A leucine on a strand of ferrous iron transport protein A from Sphaerisporangium is the landmark of this site, part of a hydrophobic patch bordered by arginines and glutamates. That protein is our target, and the binder is a 120-residue nanobody.

The target sequence: MEYTVKVRRGVDAEAWGMRIGIRRFTGGDGPRAVLLGVRAAGAAEPEAFLLGPGESAEAGGRVLVVREIAAEHVLVASEGEPWPGAGTEPPA

The starting nanobody: QVQLQESGGGLVQAGGSLRLSCAASGSTFSIHTMGWYRQAPGKQRELVAHSNRNGGTYYADSVKGRFTISRDNAKNTVYLQMNSLKPEDTAVYYCNAVRLTPSDGLDQYWGQGTQVTVSS

Folding the sequences together gives this model.
């Protein structure tokens, strides 16, 4: 089942065992793509992807899809619960 | 220090094709995404296409279906095949490379640019 996590500008989100953050929006007259930084738990190095709406990348053994790029956040989707064992709410 | 060297620009008639190349040199481990921006006179620099190290590509809507980006990770080199060129594609094309450091710092590198001129 696909789940969606809101990743806000300036605040890294933790989901799917990864730290996901917006590193840069790109585009002159409005957002056209986002540079996401992703670090899986225990990883020595981060990964980074420049993605537009509907585009995907593989990180942490899963596919991440950017569903929406808004002015102050992006919606990132993947298969599986973002916070298994943490109920229905994101960790603090 | 990473240096980017573009090649392949020039003058071409509308409907024609060009292939741009950009090679990264220096300490180039962990280049995460590479690609192209362009800037026409009097306009802002705009993103054209990028290729991510672990797969996935980005294309601006204005070039989708006409431009194809590809990447050789072993050589830290990115290529832009530009087909069906239009006068509106006339610009200086700049290579861009991005790396995140182990501490999540953002490092960004730019080439000096290569001119593409499409005559009608």
């Amino acid at each position: 089942m696909e789940y969606t996590v809101k990743v806000r500008r300036g605040v890294d989100a933790e989901a799917w065992g990864m730290r996901i953050g917006i590193r840069r929006f790109t585009g002159g007259d409005g957002p056209r793509a986002v540079l996401l930084g992703v670090r899986a738990a225990g990883a020595a190095e981060p990964e980074a992807f420049l993605l537009g709406p509907g585009e995907s990348a593989e990180a942490g053994g899963r596919v991440l899809v950017v569903r929406e790029i808004a002015a102050e956040h992006v919606l990132v989707a993947s298969e599986g619960e973002p916070w298994p064992g943490a109920g229905t709410e994101p960790p603090a | 220090q990473v240096q980017l060297q573009e090649s392949g620009g020039g003058l071409v008639q509308a409907g024609g094709s060009l292939r741009l190349s950009c090679a990264a040199s220096g300490s180039t481990f962990s280049i995460h995404t590479m690609g192209w921006y362009r800037q026409a006179p009097g306009k802002q620099r705009e993103l054209v296409a990028h290729s991510n190290r672990n797969g996935g590509t980005y294309y601006a809507d204005s070039v989708k279906g006409r431009f194809t980006i590809s990447r050789d990770n072993a050589k830290n080199t990115v290529y832009l095949q530009m087909n069906s060129l239009k006068p509106e594609d006339t610009a200086v094309y700049y290579c861009n490379a991005v790396r995140l450091t182990p501490s999540d710092g953002l490092d960004q590198y730019w080439g000096q640019g290569t001119q593409v001129t499409v005559s009608s």

Every structure and binding outcome here is computed, with nothing measured. Numbering is sequential along each chain, with no antibody scheme applied.

The landmark is target Leu50. In the starting model, binder Leu47 and His50 rest against it, and binder Asn52 hydrogen-bonds to its backbone. CDR1 lies along target Pro46 to Ala48, while CDR3 covers target Leu35 and reaches Arg23, Arg24 and Arg39. Each mutant is built on the best binder so far, which I call the template.

In simulations of the complex, L106Y binds far less favorably than the starting design. Binder Leu106, in CDR3, only grazes target Arg23 and Leu35, and with tyrosine there the nanobody cannot be placed with confidence. The larger, rigid ring may not fit, though such light original contacts hardly explain so large a loss.

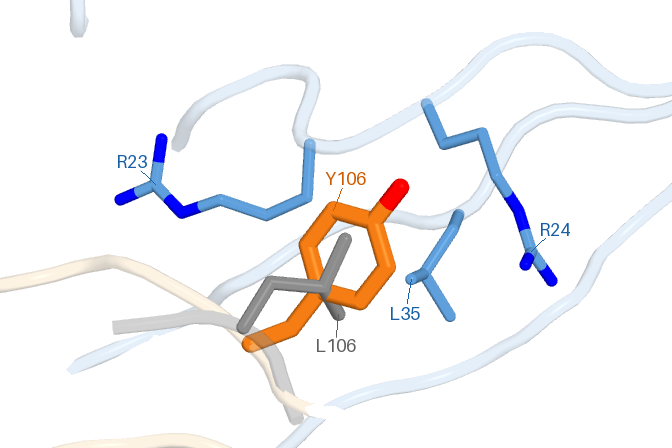
L106Y laid onto the earlier design's pose, with the old side chain gray, the new one orange, and target Arg23, Arg24 and Leu35 blue. Each close-up shows one of several predicted models, with close polar atoms joined by dashes; the discussion ignores those that don't recur across predictions.

H32Y+N52D is predicted to leave the nanobody much less able to bind. In the template, CDR1 His32 hydrogen-bonds to the backbone of target Pro46 and lies against Glu47 and Ala48. CDR2 Asn52 touches target Phe49 as well as bonding to the Leu50 backbone. The mutant has no reliable pose, and this result alone cannot divide the blame between the substitutions.

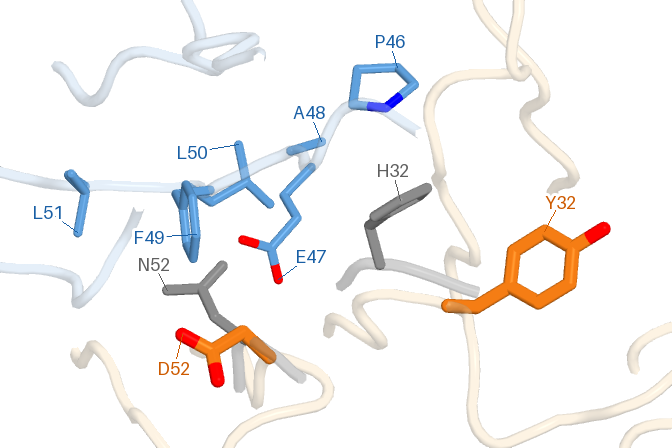
H32Y+N52D beside the target stretch from Pro46 to Leu51.

Set against the template, V98I is a stronger predicted binder, and it is carried forward. This CDR3 position sits against target Leu35 both before and after. Isoleucine keeps valine's branched shape and adds a carbon, so I infer that it fills the hydrophobic contact more completely. Elsewhere, binder Tyr58 picks up a hydrogen bond to the backbone of target Pro31.

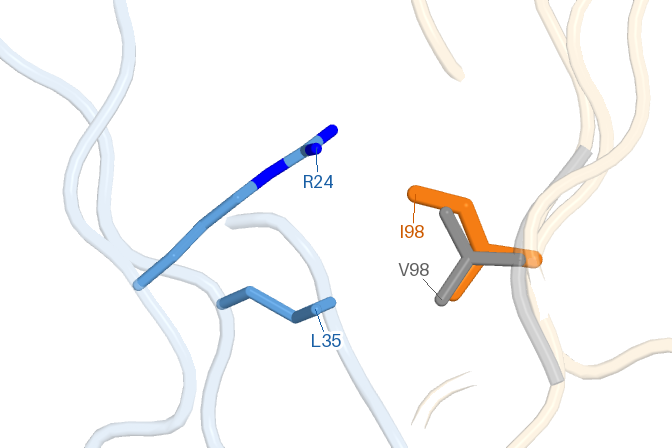
V98I with target Arg24 and Leu35.

I'd call N52D, alone on the V98I template, a heavy loser for predicted binding. Binder Asp52 merely brushes target Phe49 and no longer bonds to the Leu50 backbone. The hydrogen bonds from binder Tyr37 to target Arg24 and from binder Asn54 to target Glu47 also go, although binder Leu106 settles against Arg24. Asparagine's amide can donate a hydrogen bond and aspartate's carboxylate cannot, which probably matters here, as may the extra negative charge near the target's glutamates.

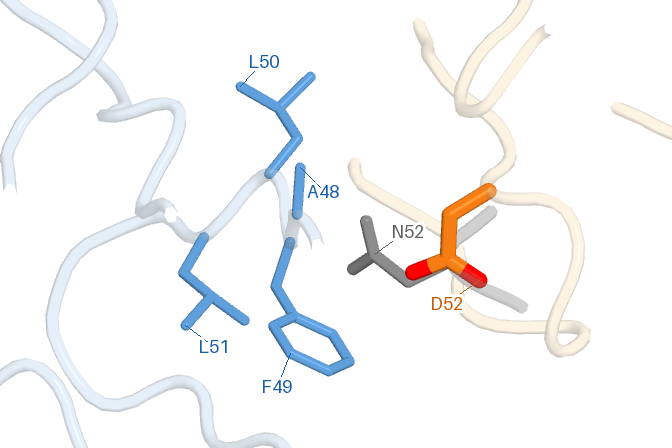
N52D with target Ala48, Phe49, Leu50 and Leu51.

In the modelled complex, T33N binds far less favorably than the template. Binder Thr33, in CDR1, is in marginal contact with target Leu35 and Leu50, and asparagine keeps only the touch on Leu50. That small difference doesn't explain the result. My guess is that a more polar amide is unwelcome beside these leucines.

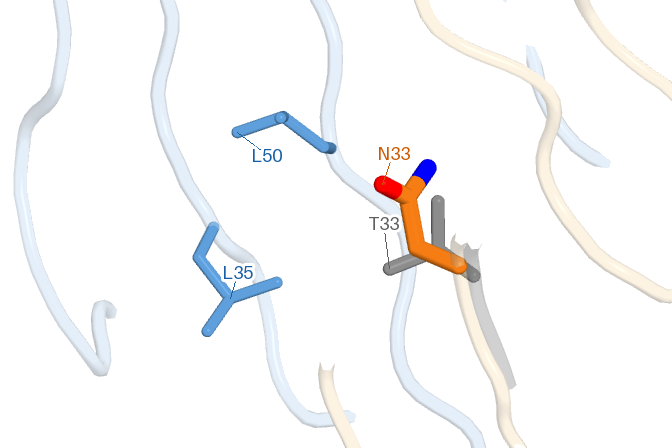
T33N with target Leu35 and Leu50.

Q108E is expected to make the nanobody better able to bind, so the template becomes V98I+Q108E. In CDR3, the hydrogen bond from Gln108 to target Arg24 turns into a salt bridge. Glutamate has nearly the same shape as glutamine, so it plausibly adds charge attraction without needing more room. Binder His32 also gains a hydrogen bond to the backbone of target Ala48, and binder Asn54 pairs backbone to backbone with target Glu58. Meanwhile binder Leu106 shifts its packing from target Leu35 to Arg23, and binder Tyr37 lets go of Arg24.

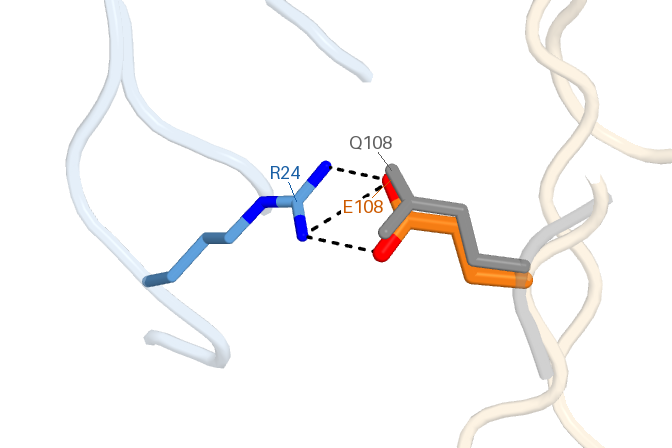
Q108E with target Arg24.

Compared with this new template, G55Y is a weaker predicted binder. CDR2 Gly55 only skims target Ser56 and Ala57, whereas tyrosine presses against both and against Glu58. However, the backbone bond between binder Asn54 and target Glu58 is lost, along with a salt bridge the template makes from binder Asp104 to target Arg19. Binder Leu106 also swings back from target Arg23 to Leu35. Glycine may allow a loop shape that is worth more than the added contact.

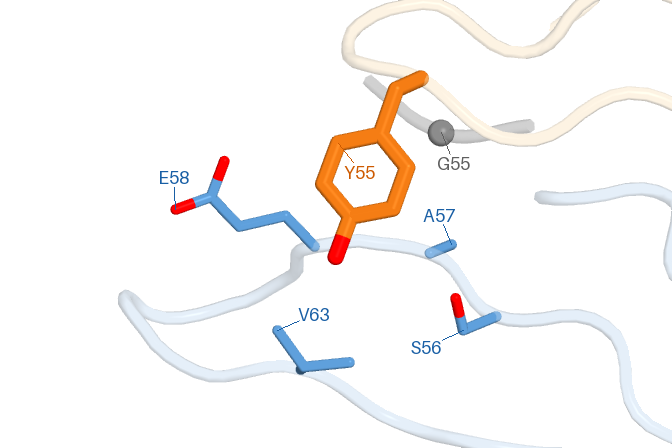
G55Y with target Ser56, Ala57, Glu58 and Val63.

I'd call T33N, retried now that Q108E is present, a big loser again in the predictions. This time binder Asn33 lightly touches target Ala48 and Phe49 as well as Leu35 and Leu50. Its neighbor His32 loses its contact with target Glu47 and its bond to Ala48, and the backbone pairing with target Glu58 disappears, though binder Tyr37 regains target Arg24. Getting the same outcome on two templates suggests that asparagine itself suits this spot poorly.

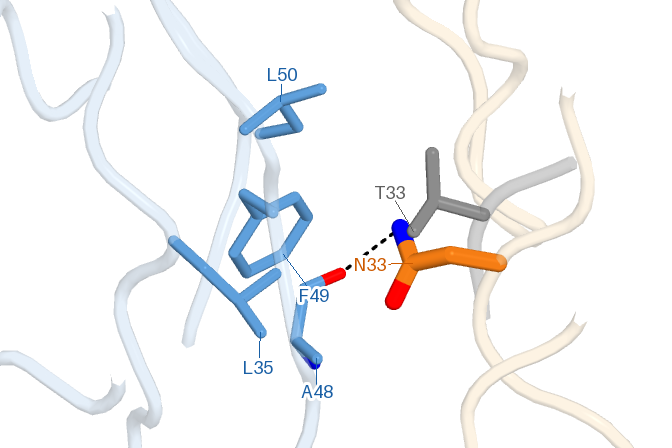
T33N with target Leu35, Ala48, Phe49 and Leu50.

Simulated with the target, H32Y alone binds far less favorably than the template. Binder His32 hydrogen-bonds to the backbone at target Pro46 and Ala48 and lies against Glu47, while tyrosine finds no lasting contact. Binder Asn54 loses its bonds to target Glu47 and Glu58, and binder Asp104 loses target Arg19, although binder His50 gains a bond to the target Leu50 backbone. The compact imidazole probably reaches backbone groups that the longer phenol overshoots. Each half of H32Y+N52D has now proved costly by itself.

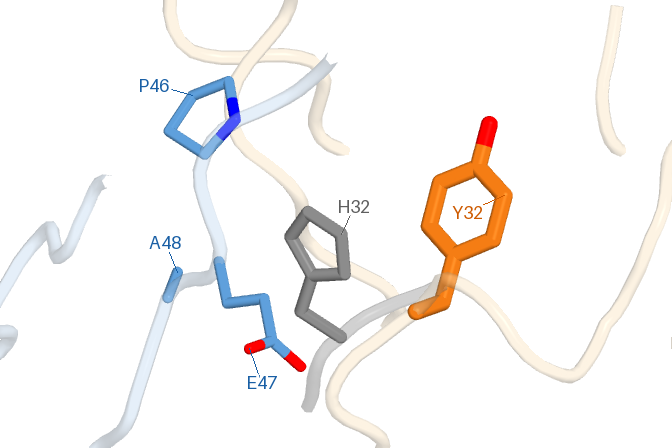
H32Y with target Pro46, Glu47 and Ala48.

I98T is predicted to leave the binder much less able to hold the target. Binder Thr98 still sits against target Leu35, but binder His32 loses both backbone bonds and its contact with target Glu47. New bonds from binder Thr33 and His50 to the backbone of target Ala48 and Leu50, respectively, don't compensate. All the residues tried at 98 are beta-branched, so the likely requirement is hydrophobic bulk, with threonine putting a hydroxyl against a leucine.

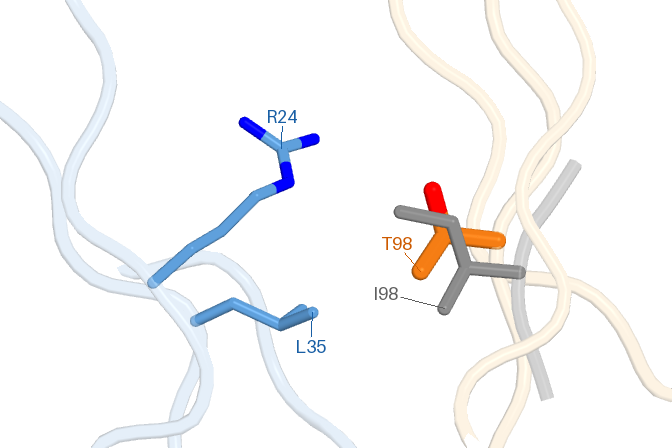
I98T with target Arg24 and Leu35.

Set against the template, H32Y+D104G is a far weaker predicted binder. Binder Tyr32 again has no stable partner. In CDR3, glycine gives up the salt bridges from Asp104 to target Arg19 and Arg39 and just grazes Arg23. Binder Asn54 loses its bonds and Ile98 comes off target Leu35, while binder Arg99 and Leu100 find target Glu45 and Gly37, respectively. Since H32Y is very damaging alone, this says little about D104G.

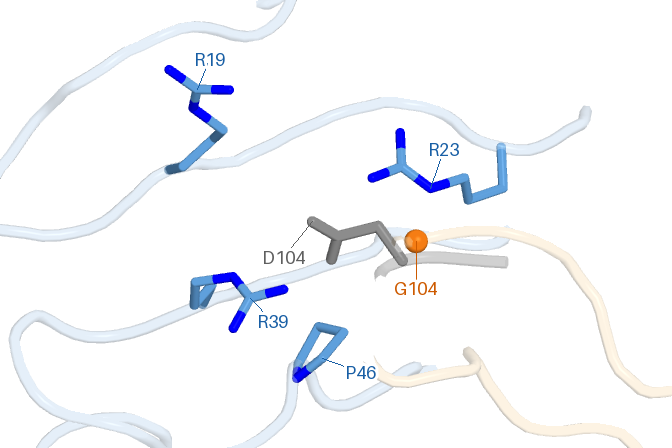
D104G with target Arg19, Arg23, Arg39 and Pro46.

I'd call H32V+D104E a heavy loser for modelled binding. Binder Val32, whose side chain cannot hydrogen-bond, scarcely reaches target Ala48. Binder Glu104 bridges to target Arg19, Arg23 and Arg39 and touches Pro46, but it also approaches the like charge of target Asp12. The salt bridge from binder Arg53 to target Glu47 goes, as do the backbone pairing with target Glu58 and the contact of binder Leu100 with Arg23. I suspect the missing histidine, but neither substitution is tested alone.

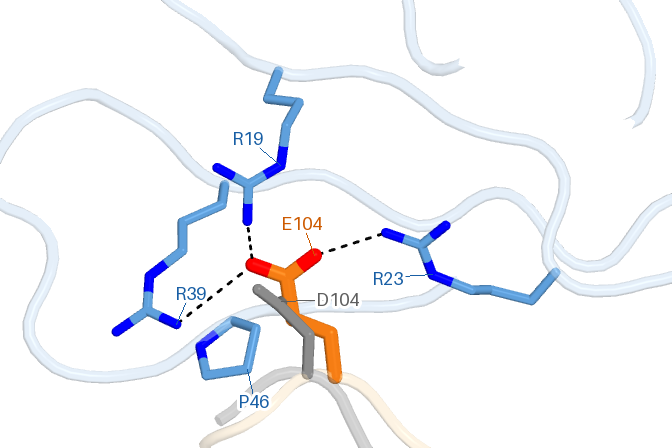
D104E with target Arg19, Arg23, Arg39 and Pro46.

In simulations, F29Q+T33R binds far less favorably than the template, and no trustworthy pose emerges. Both positions are in CDR1, where Phe29 has no consistent target contact and Thr33 only brushes target Leu35 and Leu50. Arginine could be too large and charged for that patch, or removing the phenylalanine could unsettle the loop. The contacts can't distinguish these possibilities.

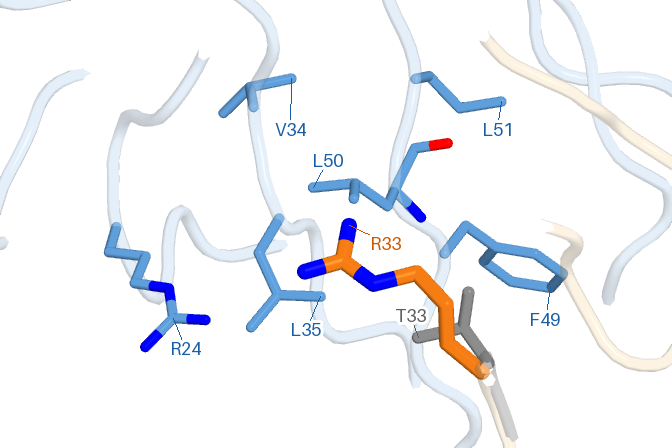
T33R laid onto the earlier design's pose, with target residues including Leu35, Phe49 and Leu50.

Y58R is expected to leave the nanobody less able to bind. CDR2 Tyr58 bonds to the backbone of target Pro31 and rests on Ala33, Gly52 and Glu55. Arginine keeps most of that, adds a bond to the target Arg32 backbone and trades Gly52 for Leu50. The cost seems to lie elsewhere: binder Leu47 comes off target Leu50, binder His32 loses its bond to target Ala48, and binder Arg53 loses its bridge to target Glu47.

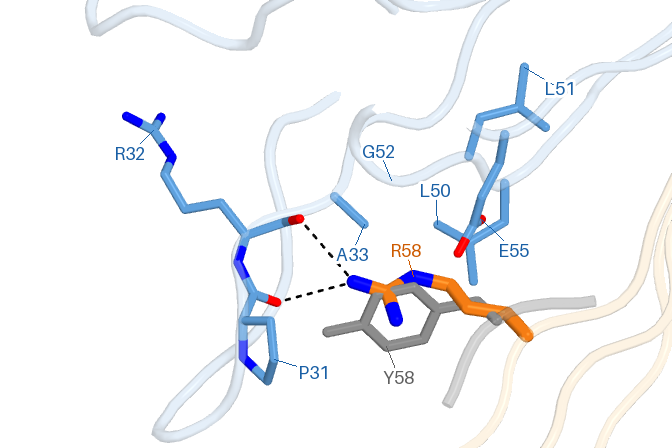
Y58R with target residues including Pro31, Arg32, Ala33, Leu50 and Glu55.

Next to the template, N54I+D104N is a far weaker predicted binder, with no dependable placement on the target. Isoleucine cannot reproduce the side-chain hydrogen bond from binder Asn54 to target Glu47. Asparagine at binder position 104 lacks the charge behind the salt bridges to target Arg19 and Arg39. With CDR2 and CDR3 changed together, I can't assign the loss to either.

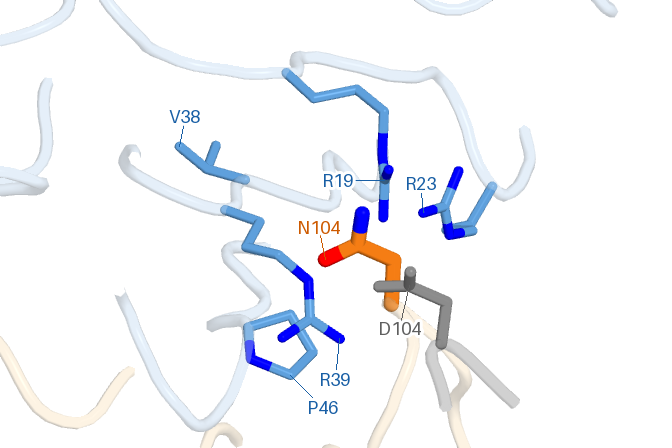
D104N laid onto the earlier design's pose, with target residues including Arg19, Arg23 and Arg39.

I'd call I98T+P102E a big loser for predicted binding, and its pose is also too uncertain to read. In the template, binder Ile98 covers target Leu35, while CDR3 Pro102 bonds through its backbone to target Arg39 and lies against Glu45. Glutamate at 102 would loosen the loop and put one acid near another, but I98T alone already causes a large drop.

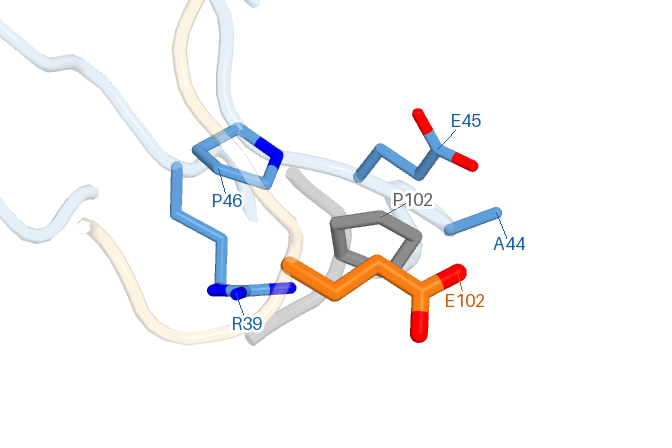
P102E with target Arg39, Ala44, Glu45 and Pro46.

In the computed complex, E108L binds less favorably than the template. Binder Leu108 still lies against target Arg24 but cannot form the salt bridge. The gains that accompanied Q108E vanish too: the His32 bond to target Ala48, the backbone pairing with target Glu58 and the packing of binder Leu106 on target Arg23. Glutamate beats both glutamine and leucine here, which points to its charge as the useful feature.

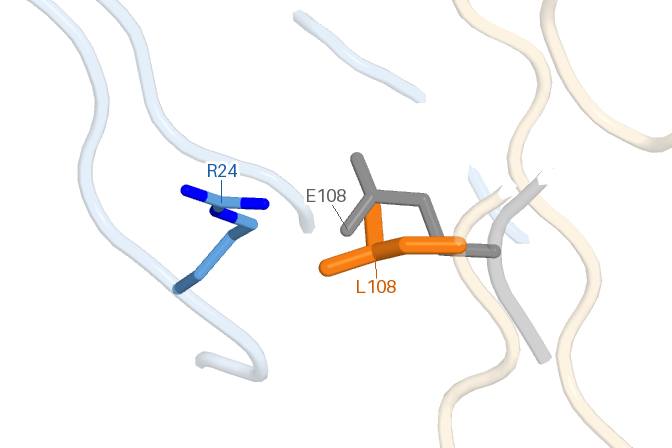
E108L with target Arg24.

N54R+Y58L is predicted to make the nanobody better able to bind, and both CDR2 substitutions join the template. Where binder Asn54 hydrogen-bonds to target Glu47, Arg54 lies along that glutamate and forms a salt bridge, keeping the backbone pairing with target Glu58. Binder Leu58 gives up tyrosine's contacts with target Pro31, Ala33 and Gly52, retains Glu55 and gains Leu50. Elsewhere, binder Arg99 bridges to target Glu45, while binder His32 loses its bond to target Pro46 and binder Asp104 loses target Arg19. Better charge pairing and better hydrophobic cover are both plausible reasons, and neither is isolated.

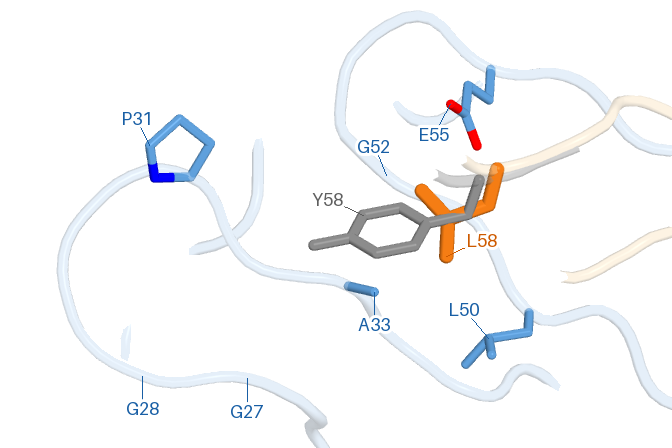
Y58L with target residues including Pro31, Ala33, Leu50, Gly52 and Glu55.

Set against the updated template, D104W is a roughly equivalent predicted binder, so aspartate stays. Binder Trp104 exchanges the salt bridge to target Arg39 for broad contact with target Arg19, Arg23, Gly37, Val38 and Pro46. The backbone bonds from binder Pro102 to target Arg39 and from binder Arg54 to target Glu58 are lost. The large ring's packing seems to offset those losses, so a negative charge at 104 looks dispensable on this template.

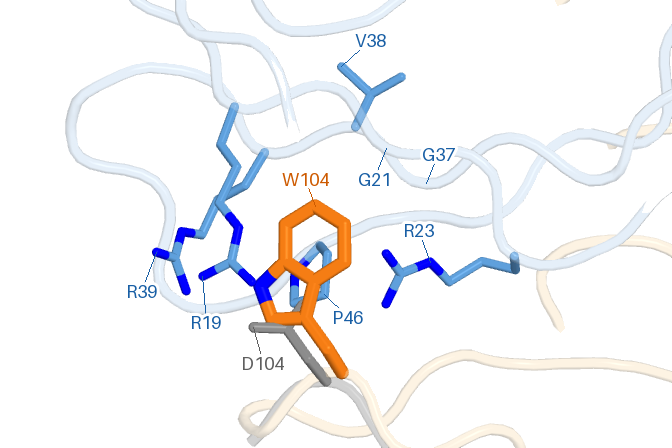
D104W with target residues including Arg19, Arg23, Gly37, Val38, Arg39 and Pro46.

The best design overall is N54R+Y58L+V98I+Q108E, which has a confidently modelled interface and is predicted to bind far better than the start.

Its sequence: QVQLQESGGGLVQAGGSLRLSCAASGSTFSIHTMGWYRQAPGKQRELVAHSNRRGGTLYADSVKGRFTISRDNAKNTVYLQMNSLKPEDTAVYYCNAIRLTPSDGLDEYWGQGTQVTVSS

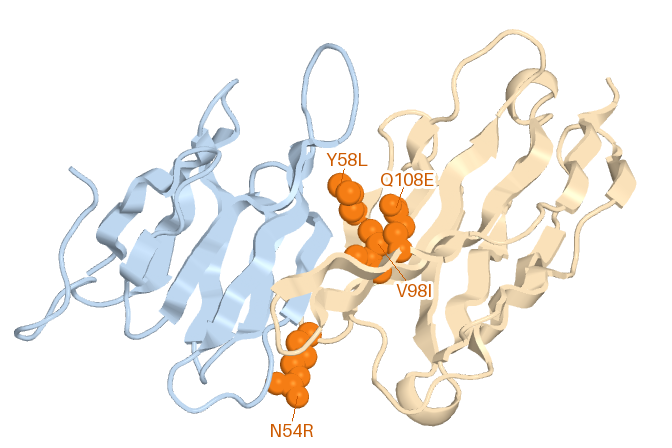
The whole final complex, with the target pale blue, the binder pale orange and the side chains that differ from the start as orange spheres.

For this target, the predictions favor hydrophobic cover on its leucines, with complementary charges around them. That means binder Ile98 on target Leu35, and binder Leu47, His50 and Leu58 around target Leu50. On the charged side, they favor binder Glu108 facing target Arg24, and the best design sets binder Arg53 and Arg54 against target Glu47 and binder Arg99 against target Glu45. Remember that Arg54 and Leu58 are supported only as a pair.

They also favor keeping binder His32 and Asn52, compact polar side chains that bond to the target backbone at Ala48 and Leu50. Binder Thr33, Gly55 and Leu106 are worth keeping despite their modest contacts, while position 104 accepts either aspartate or tryptophan. What the predictions discourage in the binder is tyrosine at 32, 55 or 106, asparagine at 33, aspartate at 52, arginine at 58, threonine at 98, and giving up the negative charge at 108.